# Designing a minibinder against a TOG domain-containing protein

The target is a TOG domain-containing protein from fabids.

Target sequence: MNCVVLVEFQQLLQLLLKASQDKRFVCEEAERALGSMVGSMTPLPLLQKLRVSVSHKNLRIKAKAAVSLSKCVSKMVNEEMEEFGMEKLIEVAADLVNDRLPEARDAARSIATSVYEAIIKDVEVEEKMEVWQSFCHSKLTPINAISILKNVKA

Starting binder: GPEEKEKKLKELEKKLNEFSSGQSDPIKEAGKEIMEVVKETEDKDDDERIKKVFSEVREIMKEVEEKDENGEDKEALKYLLIQLILFF

Computed backbone of the complex, before any changes:
Amino acid sequence: MNCVVLVEFQQLLQLLLKASQDKRFVCEEAERALGSMVGSMTPLPLLQKLRVSVSHKNLRIKAKAAVSLSKCVSKMVNEEMEEFGMEKLIEVAADLVNDRLPEARDAARSIATSVYEAIIKDVEVEEKMEVWQSFCHSKLTPINAISILKNVKA
Amino acid sequence: GPEEKEKKLKELEKKLNEFSSGQSDPIKEAGKEIMEVVKETEDKDDDERIKKVFSEVREIMKEVEEKDENGEDKEALKYLLIQLILFF
């Protein structure tokens, strides 16, 4: 096992903690470091670790994990998103789109928009909405699909 | 307390020294300069200290990055910065 990967995961969790705290200047530096780490790491293993933290009991840590995850998704090409799983991504977005914290809701909408754009990339304009609605209803509960469809429009 | 602050400082210095011993000469020097800045600012209010420390450390890192043509020290600089974030 690569020791560098283990250290980066522990540092990721600690950075999420520092970014979630209100210590002046430190939280800003932690957010900047999270952005740099997200930009330099291989997306698939990182997404798996961030997915764990988007279920965190602490609402602020969850939100910071959601923001980091959304930035990672925004940098992935469609093939990378397919390899991770479009259904897994839209499930994460559905879990966060009605979160108490606006930062988590914004991240959820960004993730869902990335999935939407990937799903409809080669779809004819008149069929985009049907394809998107079919995808959401096939991968999510009816309530979650409705929430996602209300928050992501073509 | 004063004893807790000195313990944290010594722990940071130990971490940076142990990490730097396996790194390039620019990273070893950056680690030393970072510790000097942290020690020189002990008298300041926390907000002033944190602001000054990160401002000065960014200049140290910028100088290393400008001479690091292949980006070989990029991950080491991130490690130093992360340890500083965790210190505060």

All structures and binding effects here are computational predictions, not experimental measurements.

## Asp46Glu/Leu81Gln

Is predicted binding lost with Asp46Glu/Leu81Gln?

No, it improves over the starting binder. Neither original residue contacts the target steadily. Glu46 forms a salt bridge with target Lys23, probably thanks to its longer reach, while Gln81 grazes target Ala33. Either replacement may contribute. This candidate becomes the reference, the running best on which candidates are built and judged.

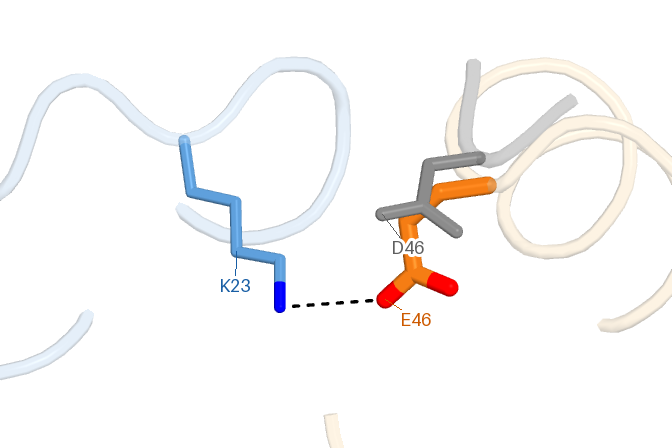
Asp46Glu beside target Lys23, with the old side chain gray, the new one orange and the target blue. Only one of the repeated predictions is pictured each time, with dashes for its possible hydrogen bonds; the text counts only contacts that most of the models share.

## Leu9Ala/Leu86Phe

What's the verdict on Leu9Ala/Leu86Phe?

Favorable: stronger predicted binding. Leu86 rests against target Gln14, whereas Phe86 also covers Gln11 and Leu15, suggesting that the flat ring suits this helical surface. Position 9 has no lasting contact either way, though its effect is not isolated. Both replacements enter the reference.

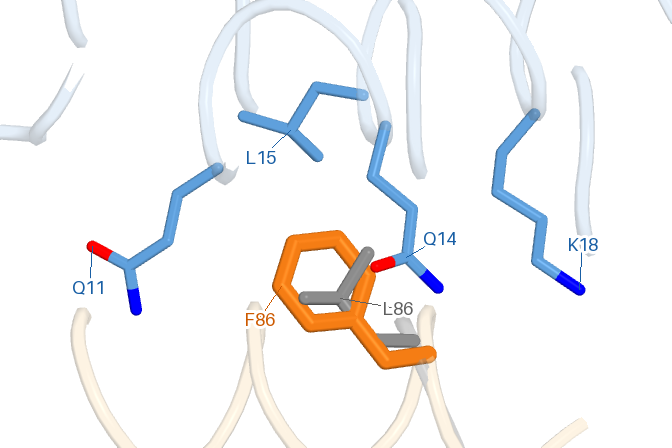
Leu86Phe with target Gln11, Gln14, Leu15 and Lys18.

## Gln23Tyr/Phe86Tyr

Should we worry about Gln23Tyr/Phe86Tyr?

Yes, binding is predicted to worsen sharply. Tyr86 keeps target Gln14 but loses Gln11 and Leu15, and the binder shifts. The added hydroxyl may be hard to accommodate there. Binder position 23 only skims the target before and after.

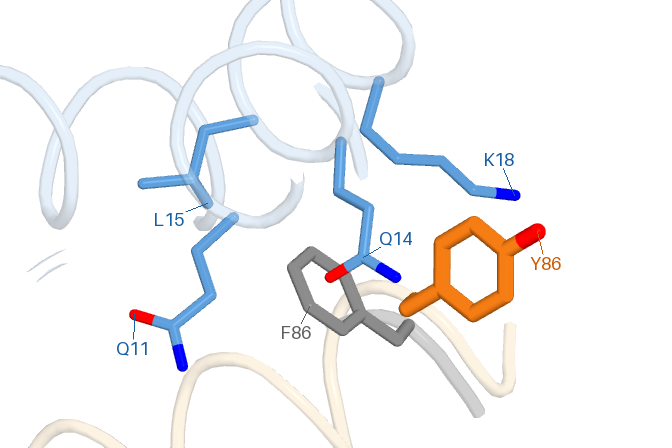
Phe86Tyr with target Gln11, Gln14, Leu15 and Lys18.

## Glu46Gln/Phe86Trp

Does Glu46Gln/Phe86Trp cost predicted binding?

Yes, it declines. Neutral Gln46 gives up the salt bridge to target Lys23. Bulkier Trp86 keeps target Gln14 but trades Gln11 and Leu15 for Leu17 and Lys18. Lost charge, altered fit or both could be responsible.

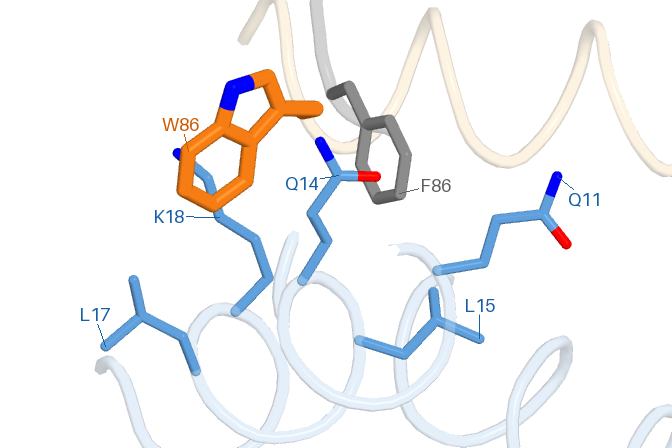
Phe86Trp with target Gln11, Gln14, Leu15, Leu17 and Lys18.

## Asp47Glu/Lys51Val

How does Asp47Glu/Lys51Val fare?

Unfavorably: much weaker predicted binding. Both positions still lie against target Phe25, so their contacts do not explain the drop. Binder Arg58 and Ala76 lose packing elsewhere, and valine's low helix propensity might unsettle the binder's third helix.

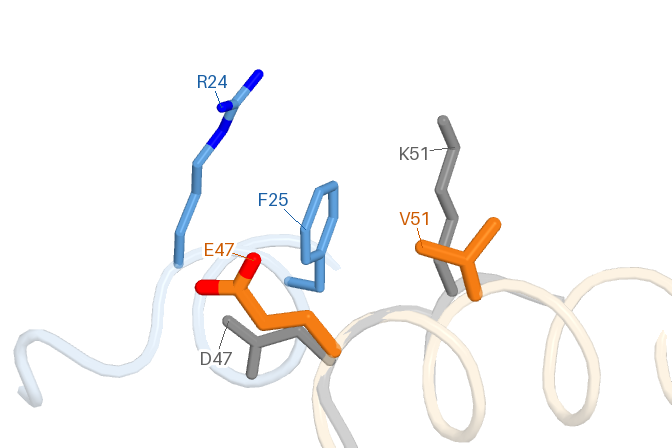
Asp47Glu/Lys51Val with target Arg24 and Phe25.

## Gln23Arg/Glu75Asp

Is Gln23Arg/Glu75Asp cause for concern?

Yes, binding is expected to weaken. Arg23 loses glutamine's faint contact with the target's N-terminus, and position 75 stays marginal. The cost may be indirect, since binder Gln81 loses the hydrogen bond it makes to target Glu29 in the reference.

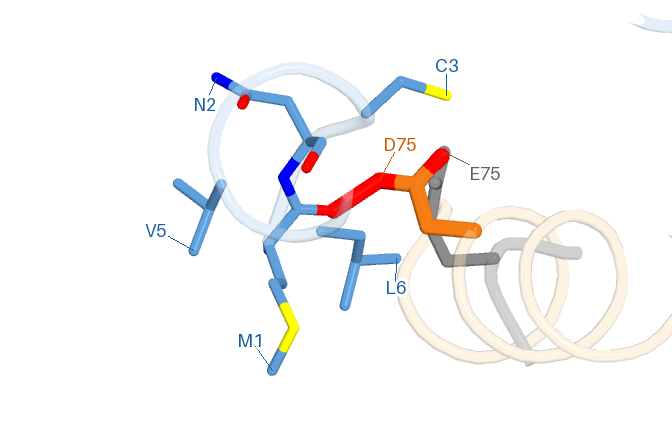
Glu75Asp with target Met1, Asn2, Cys3, Val5 and Leu6.

## Gln23Tyr/Tyr79Phe

Is predicted binding lost with Gln23Tyr/Tyr79Phe?

Yes, it falls. Without its hydroxyl, the ring at 79 moves from target Cys3 to Val5, which binder Tyr23 also brushes. Binder Gln81 again loses its hydrogen bond, perhaps outweighing a new one from binder Lys78 to target Ser40.

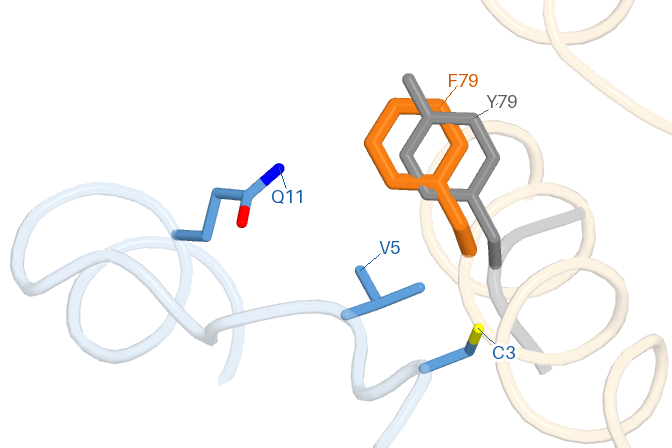
Tyr79Phe with target Cys3, Val5 and Gln11.

## Asp47Asn/Gln81Leu

What's the verdict on Asp47Asn/Gln81Leu?

Unfavorable: far weaker computed binding. Asn47 leaves target Phe25, and nonpolar Leu81 cannot hydrogen-bond to target Glu29. Losing a contact on each of two binder helices plausibly explains the size of the drop.

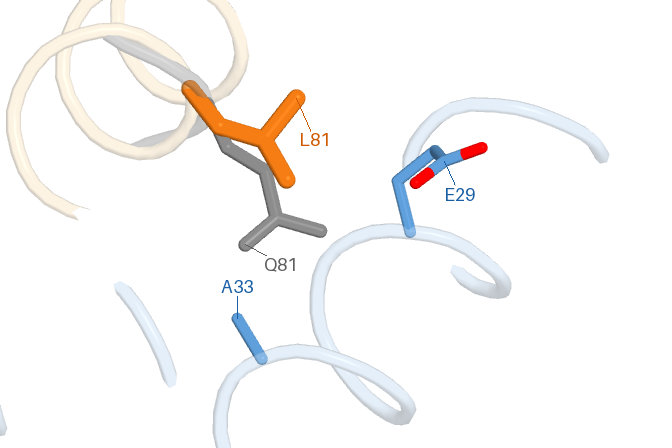
Gln81Leu with target Glu29 and Ala33.

## Glu75Ala/Lys78Leu

Should we worry about Glu75Ala/Lys78Leu?

No, it is predicted to enhance binding. Lys78 only brushes the target, whereas Leu78 settles against target Ala33, Ser36 and Met37, a largely nonpolar patch that likely prefers leucine to a charged side chain. Position 75 remains peripheral but may share the credit. This candidate becomes the reference.

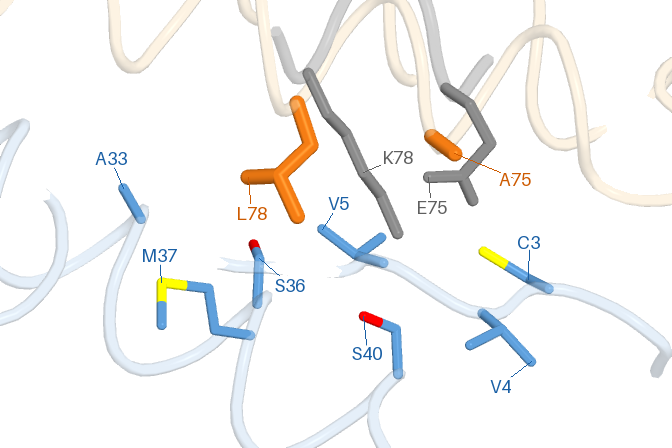
Glu75Ala/Lys78Leu with target Cys3, Val4, Ala33, Ser36 and Met37 among the residues shown.

## Ile50Trp/Ile85Leu

Does predicted binding suffer with Ile50Trp/Ile85Leu?

Yes, severely. Trp50 holds target Phe25 but loses Val26. Leu85 retains target Glu29 and Ala30 but no longer nestles against Leu15 and Lys18, despite a backbone hydrogen bond to the latter. Binder Glu46 also loses its salt bridge. Isoleucine's shape seems to matter at one or both sites.

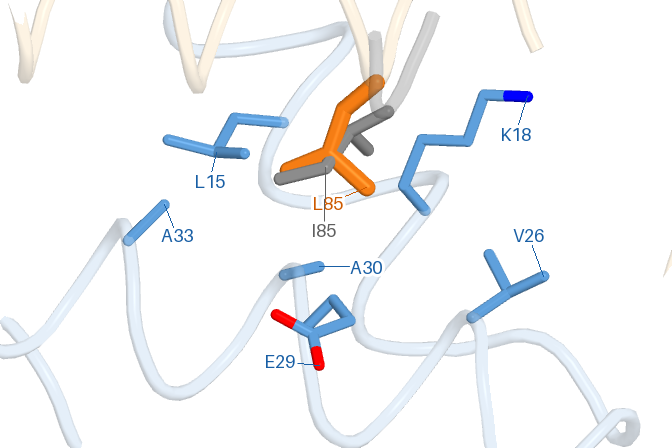
Ile85Leu with target Leu15, Lys18, Val26, Glu29, Ala30 and Ala33.

## Arg58Gln/Ile85Glu

How does Arg58Gln/Ile85Glu fare?

Unfavorably: far weaker predicted binding. The binder cannot be placed reliably, so its new contacts are unknown. In the reference, Arg58 pairs with target Glu29, and Ile85 lies against that same residue. Removing the positive partner and adding an acid nearby probably turns attraction into repulsion.

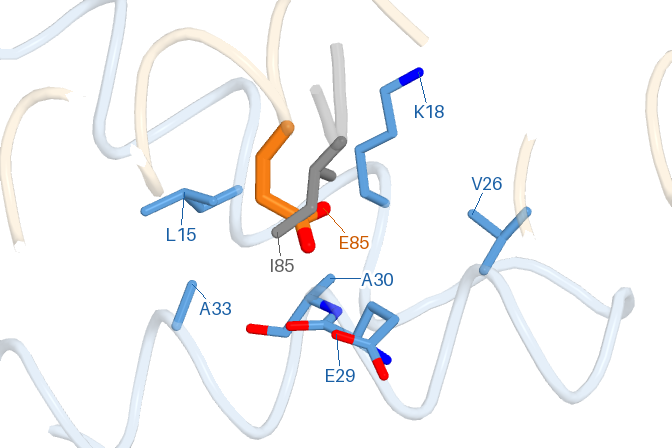
Ile85Glu with target Leu15, Lys18, Val26, Glu29, Ala30 and Ala33.

## Arg58Leu/Lys74Glu

Is Arg58Leu/Lys74Glu cause for concern?

Yes, modelled binding drops steeply. Leu58 loses arginine's salt bridge to target Glu29 and its contact with target Arg32, while position 74 goes from no stable contact to grazing target Ser40. The bridge appears worth more than any relief from repulsion between the two arginines.

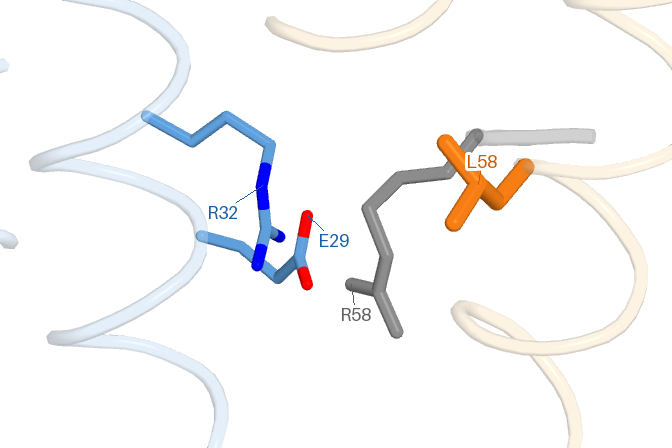
Arg58Leu with target Glu29 and Arg32.

## Glu46Arg/Phe86Leu

Is predicted binding lost with Glu46Arg/Phe86Leu?

Yes, it declines greatly. Arg46 cannot pair with the equally positive target Lys23, and the binder shifts. In this placement Leu86 reaches the same target residues as phenylalanine, so the charge reversal is the likelier cause, though unproven.

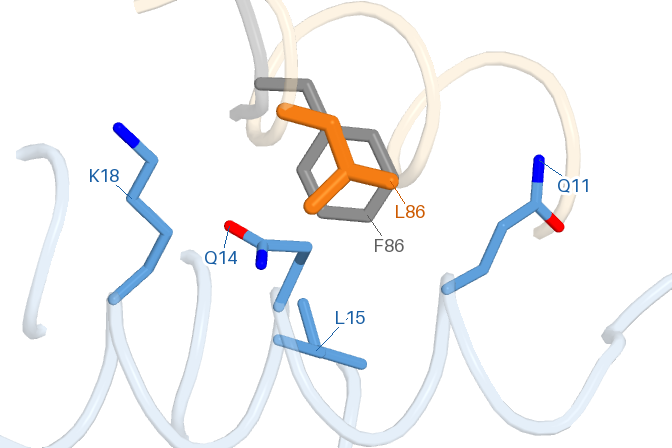
Phe86Leu with target Gln11, Gln14, Leu15 and Lys18.

## Gly31Ser/Gln81Leu

What's the verdict on Gly31Ser/Gln81Leu?

Unfavorable: weaker predicted binding. Gln81 sits against target Glu29 and Ala33 and hydrogen-bonds to the former, while Leu81 merely skims both. Binder position 31 has no persistent contact either way, which points to the lost amide.

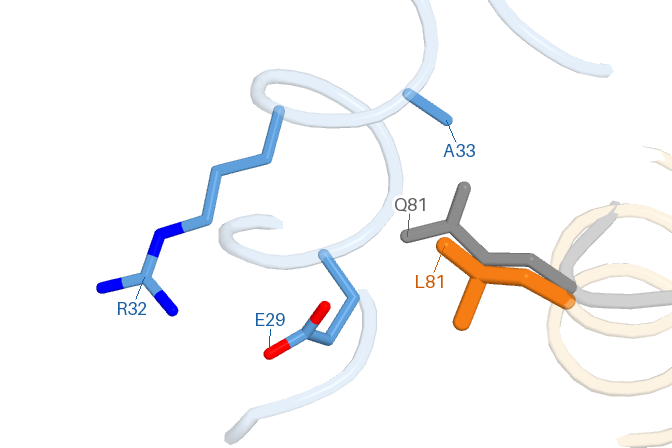
Gln81Leu with target Glu29, Arg32 and Ala33.

## Glu46Lys/Gln83Met

Should we worry about Glu46Lys/Gln83Met?

Yes, binding is predicted to be much weaker. Lys46 puts a like charge beside target Lys23 in place of a salt bridge. Met83 loses only a light touch on target Gln11, so the reversed charge probably dominates.

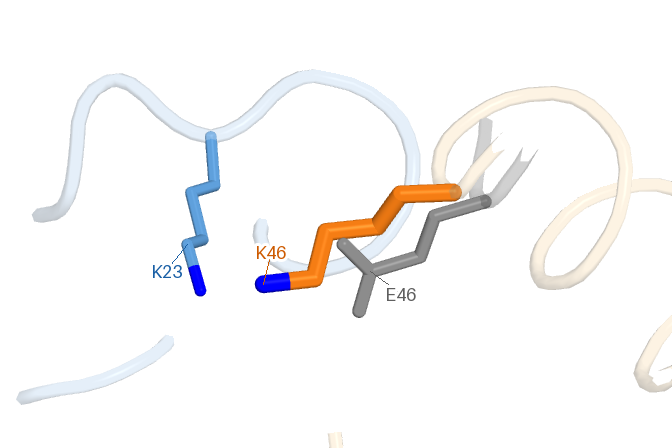
Glu46Lys with target Lys23.

## What this target wants

The best design overall carries Leu9Ala/Asp46Glu/Glu75Ala/Lys78Leu/Leu81Gln/Leu86Phe. Its interface is confidently modelled, and it is predicted to bind far better than the starting binder.

Final binder: GPEEKEKKAKELEKKLNEFSSGQSDPIKEAGKEIMEVVKETEDKDEDERIKKVFSEVREIMKEVEEKDENGEDKAALLYLQIQLIFFF

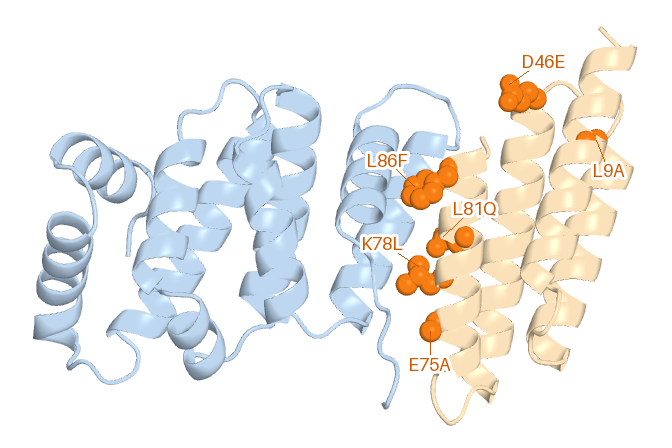
The final complex, with the target pale blue, the binder pale orange and the replaced side chains as orange spheres.

The predictions favor an interface carried by the binder's third and fourth helices. On the third, they favor a long acid at 46 for target Lys23 and arginine at 58 for target Glu29. Between these, binder Asp47, Ile50, Lys51 and Phe54 cover target Phe25, Val26 and Glu29.

On the fourth, they favor nonpolar leucine at 78, a hydrogen-bonding glutamine at 81, and isoleucines at 82 and 85 with phenylalanine at 86 around target Leu15.

Candidates fare worse with a neutral or positive residue at 46, without arginine at 58, with leucine at 81, with tyrosine or tryptophan at 86, or with the replacements tried at 47, 50, 51 and 85. Because the replacements come in pairs, each single-position preference remains an inference.